# A nanobody against a YdhG-like domain

A loop tryptophan, flanked by a glycine and a lysine, is the landmark of this site on a YdhG-like domain-containing protein from Chloroflexota. The binder is a 118-residue nanobody. All structures and binding effects here are computed estimates that only experiments could confirm.

Target sequence: MTDKKIFTTIDEYISTFPGEIQAVLEKVRQTIRKAAPEAAETISYGIPTFNLNGKHLVFFAGWKHHLSLHPIPAGDEVFQQELSHYKRAKGTIQFPFDKPIPYDFVEQIVTLLQRESPEKER

Starting nanobody: QVQLVETGGGLVQPGGSLKLSCAASGSIDDSYLVGWYRQAPGKQRELVATMLGYGSTKSEDSVKGRFTISRDNAKNTVYLQMNSLKPEDTAVYYCNAVRLGYRLEEYWGQGTQVTVSS

Structure prediction before any mutation:
């Protein structure tokens, strides 16, 4: 019942960041909502999570110098070429705060994750 | 693969202090979300404090201002400084680490007992 969580909402999570970073994280959140309007927001493992069809669809988190998204979808050849411009670590893609955040690419990532859903693939 | 080992628990009087340590067997860096949980007898495990991804910290309201989480990545160690201890803080304290990646991997320590009693 019954584990108490430090965060219960994405709003609460975002509020703990410096102001300029809050705006970035909020725009990432809204980009994901636009791309996945049927996904439900929650907090899992202490970080923002979107669930679709009862399963985790995408996570995002703020770090000291970047934000991260995971998992990384497979996508096609065009997607992989675009992905190659960004740092990846341990199955996450990283977007540094000191460069423009590519919100259209975030939208593309989320769209691909929906198409490649775990219930469609093992 | 990461193993977590907690130390520093013990018996302390009300108002006292303890510092818990959680040593990791492998490198833990800022890609790990780390936190401390506790479980009192007959109760559910609850999150006590977490290190946010950007390096700031958050504590559960009942321990806010009294407990402080910190980490030393060079030593692969996470700490929980507990001040102004109360009998209600009596519990087994567990270290937790979550590695972000293609599959989220969650690691737990074995726990260390903290008893606050006269």
């Amino acid at each position: 019942m019954t584990d108490k969580k430090i965060f219960t909402t994405i709003d609460e999570y975002i509020s703990t960041f410096p102001g300029e970073i809050q705006a970035v994280l909020e725009k990432v959140r809204q980009t994901i909502r636009k791309a996945a309007p049927e996904a439900a927001e929650t907090i899992s493992y202490g970080i923002p999570t979107f669930n679709l069809n009862g399963k985790h669809l995408v996570f995002f988190a703020g770090w000291k110098h970047h934000l991260s998204l995971h998992p990384i979808p497979a996508g096609d050849e065009v997607f992989q070429q675009e992905l190659s411009h960004y740092k990846r670590a341990k199955g996450t893609i990283q977007f540094p705060f000191d460069k423009p955040i590519p919100y259209d690419f975030v939208e593309q990532i989320v769209t691909l994750l929906q198409r490649e859903s775990p219930e469609k693939e093992r | 693969q990461v193993q977590l080992v907690e130390t520093g628990g013990g018996l302390v009087q009300p108002g006292g202090s303890l510092k818990l340590s959680c040593a990791a067997s492998g490198s833990i860096d800022d890609s790990y979300l780390v936190g401390w949980y506790r479980q009192a007898p007959g109760k559910q495990r609850e999150l006590v404090a977490t290190m946010l991804g950007y390096g700031s910290t958050k504590s559960e309201d009942s321990v806010k201002g009294r407990f402080t989480i910190s980490r030393d990545n060079a030593k692969n160690t996470v700490y929980l400084q507990m001040n102004s201890l109360k009998p209600e803080d009596t519990a087994v304290y567990y270290c937790n680490a979550v590695r972000l990646g293609y599959r989220l991997e969650e690691y737990w320590g074995q726990g260390t007992q903290v008893t606050v009693s006269s």

Numbering runs sequentially along each chain, with no antibody scheme. Every substitution is in the binder, and each mutant is compared with its parent, the best design so far.

At the start, binder Leu33 and Tyr54 lie against that tryptophan, target Trp63. CDR2 and nearby framework residues cover target Ile6 and Phe7, while CDR3 reaches target Tyr45, Phe59 and His70.

## The loops facing target Trp63 and Lys90

The first mutant changes serine 31 to asparagine and tyrosine 54 to asparagine. Ser31 grazes target Lys90, while Tyr54 rests on target Phe17 and Trp63 and shares a backbone hydrogen bond with Gly62. The substitutions reduce predicted affinity for the target, and no reliable pose emerges. A small amide may be a poor replacement for a ring between aromatic neighbours, though the two effects cannot be separated.

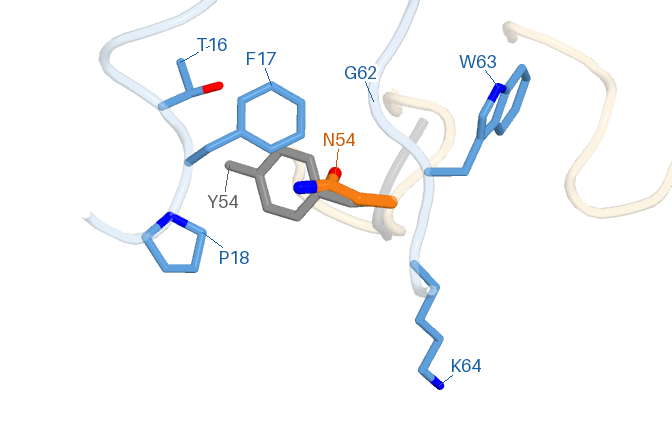
Tyrosine 54 to asparagine near target Phe17, Gly62 and Trp63, with the old side chain gray, the new one orange and target residues blue. Only one of the repeated predictions is pictured each time, with dashes for its possible hydrogen bonds; the text goes by what most predictions agree on, which may be fewer bonds.

Next comes aspartate 29 to tyrosine, at a CDR1 position that forms a salt bridge with target Lys90. Basically, this pushes predicted binding downward. The mutant cannot be placed with confidence, but losing the negative charge opposite the lysine is a plausible cause.

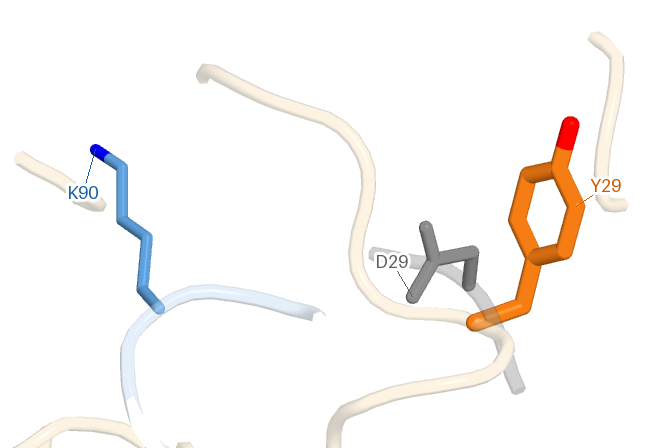
Aspartate 29 to tyrosine beside target Lys90.

Leucine 52 to methionine, lysine 58 to arginine and leucine 100 to proline come together. Leu52 contacts target Phe7, Lys58 lies across Ile6 and Phe7, and Leu100 meets His70. The trio may render the binder less potent than the parent, by prediction. Its pose is uncertain. Proline could constrain CDR3 awkwardly, but either CDR2 substitution might also contribute.

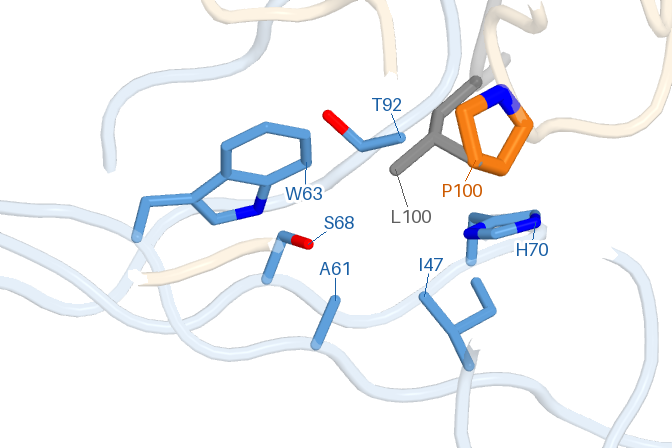
Leucine 100 to proline, laid onto the parent's pose, near target Ile47, Trp63 and His70.

Another mutant pairs serine 31 to phenylalanine with glycine 101 to glutamine. Both old residues skim target Lys90, and Gly101 also approaches His70 and Gly91. The substitutions are roughly neutral with respect to predicted affinity, and the parent stays. Without a dependable pose, it is unclear whether both are tolerated or their effects cancel.

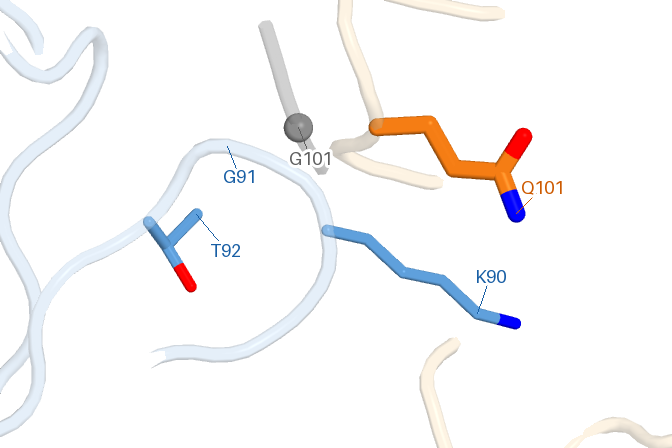
Glycine 101 to glutamine near target Lys90, Gly91 and Thr92.

Glycine 53 to leucine accompanies glutamate 106 to aspartate. Gly53 lightly touches target Gly62, Trp63 and Lys64, and Glu106 leans on Tyr45. Predicted binding moves downward, and the binding geometry is unresolved. Leucine may be too bulky so near the target loop, or the shorter aspartate may fall short of Tyr45.

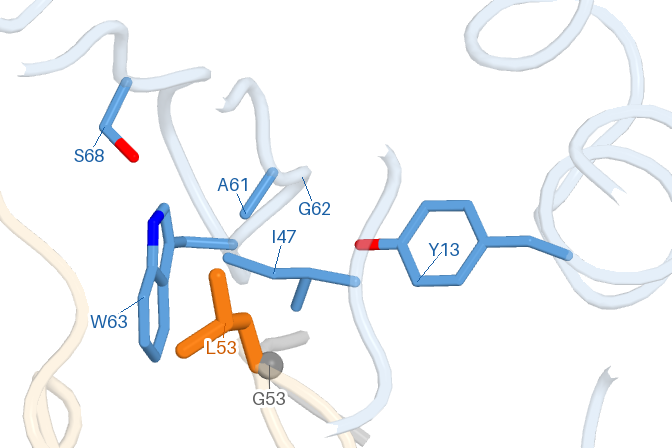
Glycine 53 to leucine, laid onto the parent's pose, near target Ala61, Gly62 and Trp63.

In CDR1, aspartate 30 to serine joins serine 31 to asparagine. The old residues only brush target Trp63 and Lys90, respectively. The pair is predicted to leave the binder less potent, with no trustworthy pose. Such light contacts explain little, although removing an acid near Lys90 could matter.

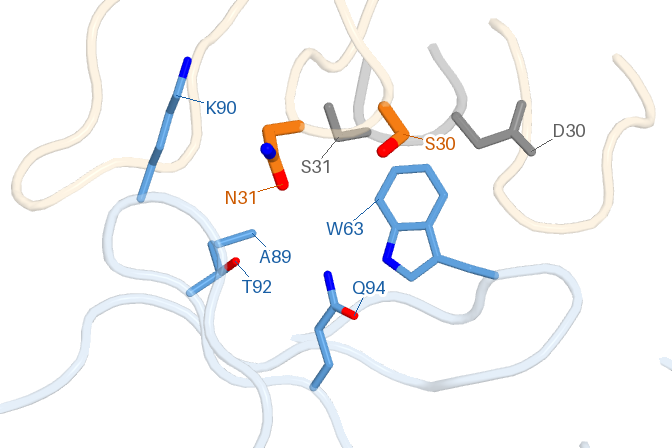
Aspartate 30 to serine and serine 31 to asparagine near target Trp63 and Lys90.

Serine 31 to phenylalanine returns, now with glycine 53 to proline. The old residues sit at the edges of target Lys90 and the Gly62–Lys64 loop, respectively. The substitutions greatly enhance predicted affinity, and this mutant becomes the parent.

The new side chains themselves touch little: Phe31 grazes target Trp63, and Pro53 grazes Gly62 and Lys64. However, binder Tyr32 now hydrogen-bonds to target Tyr13 and packs against Ile47 and Ala61. Other contacts lapse, those of binder Leu33, Lys58 and Leu100 with target Ile47, Phe7 and His70, respectively. The gain probably comes from reseating the loops. Proline may help by stiffening CDR2, but it is never tested alone.

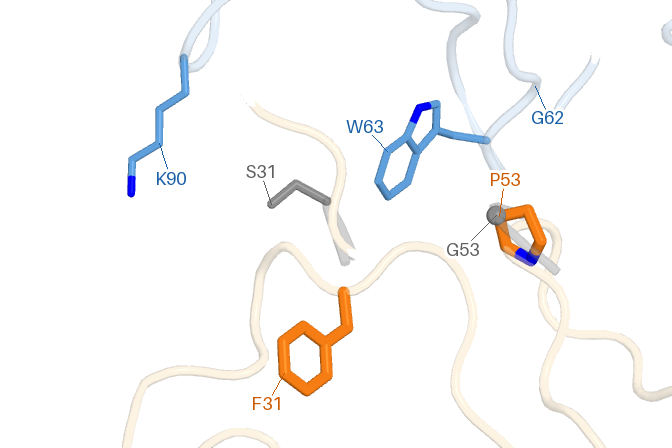
Glycine 53 to proline and serine 31 to phenylalanine near target Gly62, Trp63 and Lys90.

## CDR2 and the target's N-terminal region

Leucine 52 to phenylalanine replaces a side chain that contacts target Phe7 and Thr16. Basically, it pushes computed binding downward. Phe52 keeps Phe7 but loses Thr16, and binder Gly101 loses a backbone hydrogen bond to target His70. The ring seems to disturb the fit without finding a new partner.

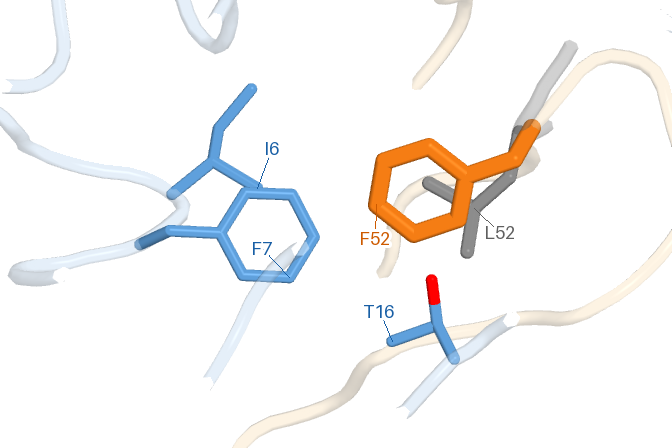
Leucine 52 to phenylalanine near target Ile6, Phe7 and Thr16.

Proline 53 to arginine is combined with leucine 100 to isoleucine. Pro53 borders target Gly62 and Lys64, and in this parent Leu100 nestles against Ile47 and Trp63. The prediction is a far less potent binder, with no credible pose. Arginine gives up proline's rigidity and brings bulk and positive charge near Lys64, while isoleucine branches closer to the backbone. Either could spoil the fit.

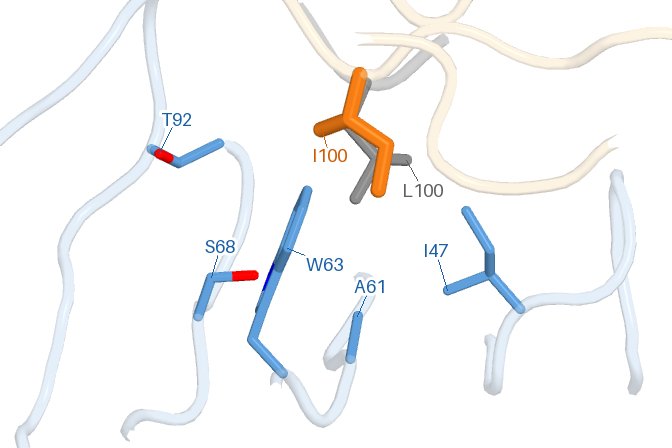
Leucine 100 to isoleucine near target Ile47, Ala61 and Trp63.

The next mutant carries leucine 52 to valine, serine 56 to histidine and lysine 58 to methionine. Leu52 contacts target Phe7 and Thr16, Ser56 just reaches Thr16, and Lys58 lies on Ile6 while forming a salt bridge with Glu12. The substitutions reduce modelled affinity.

The binder adopts a different pose, with Val52 on target Ile47, His56 barely reaching Met1 and Thr2, and Met58 against Lys4, Ile6, Phe7 and Tyr13. These contacts apparently do not compensate for the old arrangement, and the shift prevents judging any one substitution.

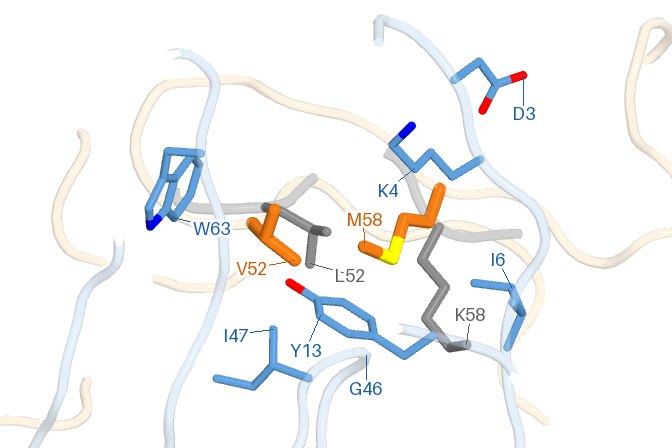
Lysine 58 to methionine and leucine 52 to valine, with the parent laid onto the new pose, near target Lys4, Ile6, Tyr13 and Ile47.

Tyrosine 54 to isoleucine, serine 56 to arginine and leucine 100 to proline follow. Tyr54 now covers target Phe17, Pro18 and Lys64, Ser56 skims Thr16, and Leu100 meets Ile47 and Trp63. Together they push predicted binding downward.

Ile54 contacts target Phe17 and Trp63, Arg56 hydrogen-bonds to the Thr16 backbone, and Pro100 touches Trp63 and Thr92. Meanwhile, binder Tyr32 loses its hydrogen bonds to target Tyr13 and Gly62, and binder Tyr102 loses its backbone bond to Lys90. Those indirect losses probably outweigh the new bond.

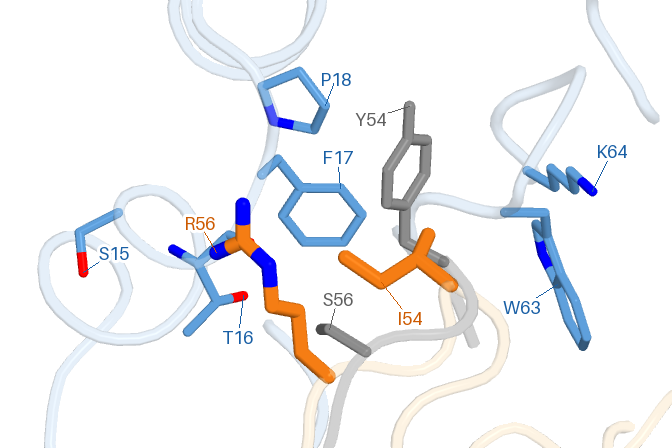
Tyrosine 54 to isoleucine and serine 56 to arginine near target Thr16, Phe17, Pro18 and Trp63.

## Around target Gly46 and Thr16

Leucine 33 to isoleucine comes with tyrosine 102 to glycine. Leu33 contacts target Ile6 and Gly46, while Tyr102 lies along Lys90 and Gly91 and bonds backbone to backbone with Lys90. The pair may render the binder less potent, according to the prediction.

Ile33 retains only Gly46, and Gly102 hardly touches Lys90. The contact between binder Leu52 and target Thr16 also goes, as does the bond between binder Gly101 and target His70. Glycine could in principle keep a backbone bond, so the loss suggests that the tyrosine helps hold CDR3 in place.

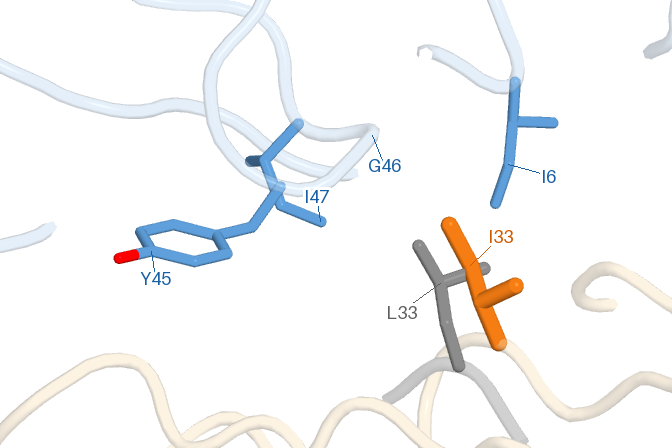
Leucine 33 to isoleucine near target Ile6, Tyr45, Gly46 and Ile47.

Leucine 52 to tyrosine, lysine 58 to phenylalanine and leucine 104 to isoleucine form the next mutant. Leu52 contacts target Phe7 and Thr16, Lys58 engages Ile6 and Glu12, and Leu104 rests on Tyr45, Ile47 and Phe59. The substitutions enhance predicted affinity, and all three carry forward.

Tyr52 packs against target Ile6, Phe7 and Tyr13 and hydrogen-bonds to the Gly46 backbone. Phe58 keeps Ile6 without the salt bridge, and Ile104 trades Ile47 for His70. Binder Tyr54 gains a hydrogen bond to target Thr16 and leaves Pro18. A hydroxyl could explain why tyrosine fares better than phenylalanine at 52, but the credit belongs to the set.

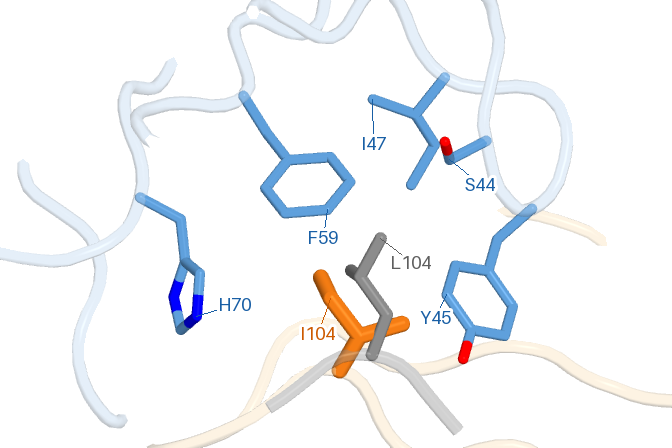
Leucine 104 to isoleucine near target Tyr45, Ile47, Phe59 and His70.

Serine 56 to histidine is now tested alone, where the serine makes only glancing contact with target Thr16. Basically, it pushes predicted binding upward, and the mutant becomes the parent. His56 packs against Thr16, probably because the ring spans a gap that serine leaves open. The earlier mutant containing His56 had different neighbours and a different pose, so it was a poor guide to this residue.

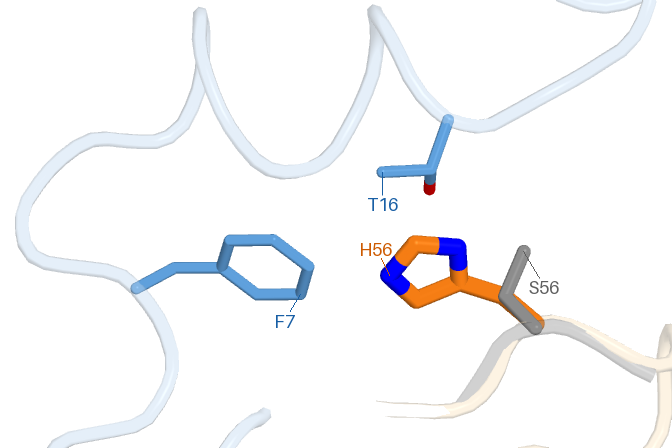
Serine 56 to histidine near target Phe7 and Thr16.

## The aromatic cluster at target Tyr13

Leucine 33 to proline is paired with tyrosine 54 to tryptophan. Leu33 sits on target Ile6 and Gly46, while Tyr54 hydrogen-bonds to Thr16 and packs against Thr16, Phe17 and Lys64. The modelled binder comes out less potent than the parent.

Pro33 merely brushes target Tyr45. Trp54 reaches Tyr13, Phe17 and Gly62 and bonds to the Thr16 backbone. Target Tyr13 gains packing from binder Tyr32 but loses it from Tyr52. Since tryptophan remains well engaged, the lost Leu33 packing is a plausible cause, though it is not isolated.

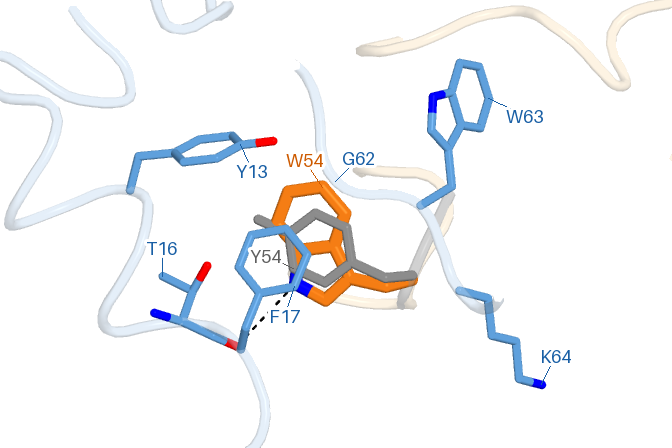
Tyrosine 54 to tryptophan near target Tyr13, Thr16, Phe17 and Gly62.

Tyrosine 32 to asparagine alters a residue that packs against target Ile47, Ala61, Gly62 and Trp63 and hydrogen-bonds to Tyr13 and the Gly62 backbone. The substitution sharply reduces predicted affinity.

Asn32 keeps Ile47 and Trp63 but neither hydrogen bond. Binder Asp30 loses a salt bridge to target Lys90, Leu33 slides from target Ile6 and Gly46 to Tyr45, and Tyr54 picks up target Pro18 and Ile21. Asparagine is polar but short, and the full tyrosine seems necessary to anchor the surrounding loops.

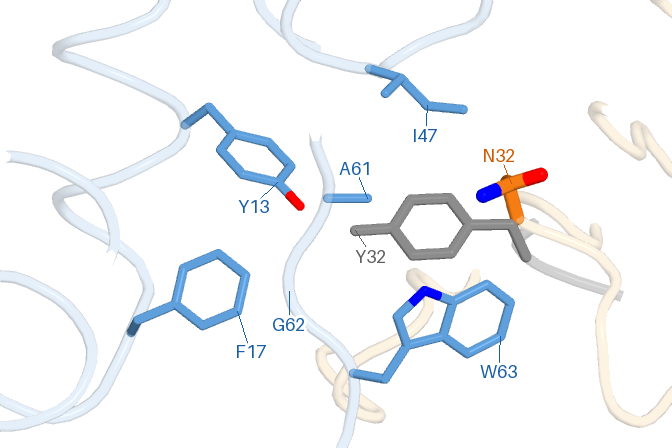
Tyrosine 32 to asparagine near target Tyr13, Ile47, Ala61, Gly62 and Trp63.

Tyrosine 52 to asparagine comes with proline 53 to alanine and glutamate 106 to glutamine. Tyr52 engages target Ile6, Phe7, Tyr13 and Gly46, Pro53 now rests on Trp63, and Glu106 grazes Tyr45. The combination pushes computed binding downward.

Ala53 and Gln106 preserve their predecessors' contacts, whereas Asn52 barely reaches Phe7 and Tyr13. Binder Tyr32 swaps its hydrogen bonds to target Tyr13 and Gly62 for bonds to Ser68 and Thr92. Binder Tyr54 picks up target Pro18, and the Asp30 salt bridge disappears. Losing the ring at 52 probably matters, though a looser CDR2 backbone could too.

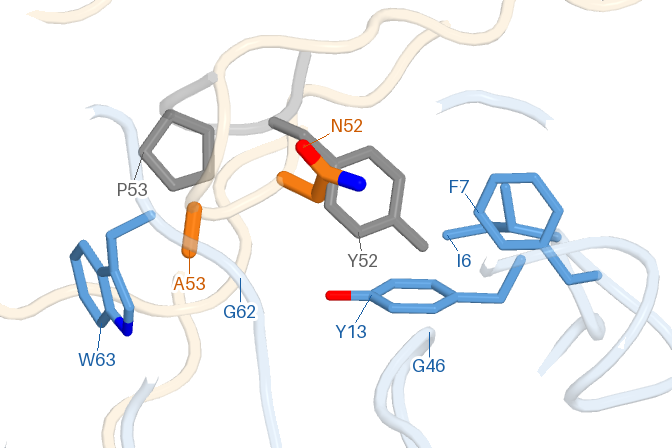
Tyrosine 52 to asparagine and proline 53 to alanine near target Phe7, Tyr13, Gly46 and Trp63.

## What the site asks of a binder

The best design carries Phe31, Tyr52, Pro53, His56, Phe58 and Ile104. It is predicted to bind far better than the starting nanobody, with a confidently modelled interface.

Final nanobody: QVQLVETGGGLVQPGGSLKLSCAASGSIDDFYLVGWYRQAPGKQRELVATMYPYGHTFSEDSVKGRFTISRDNAKNTVYLQMNSLKPEDTAVYYCNAVRLGYRIEEYWGQGTQVTVSS

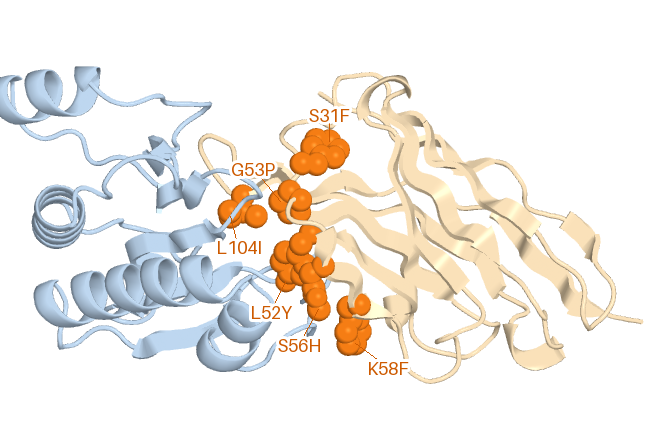
The final complex, with the target pale blue, the binder pale orange and side chains that differ from the start as orange spheres.

The predictions favor binder tyrosines that both pack and hydrogen-bond. Tyr32, the best-supported anchor, links target Tyr13 to the Ala61–Trp63 segment. Tyr52 covers target Ile6 and Phe7 while bonding to Gly46, and Tyr54 engages Thr16 and Phe17. Beside them, the models favor a compact, rigid proline at 53 against target Trp63 and histidine at 56 against Thr16.

Hydrophobic side chains complete the favored surface: binder Leu33 and Phe58 on target Ile6, Leu100 on Ile47, and Ile104 on Tyr45, Phe59 and His70. Target Lys90 appears to want an acidic CDR1 partner, here Asp30, although binder Arg99 leaves a like charge nearby. Binder Gly101 and Tyr102 supply backbone hydrogen bonds to target His70 and Lys90.

The predictions argue against shrinking the tyrosines, most clearly at 32, and against plain phenylalanine at 52. Bulky residues at 53 and proline at 33 or 100 also look unfavorable, although that evidence comes only from combined substitutions. A new local contact is seldom expected to pay if it costs the hydrogen bonds that seat the neighbouring loops.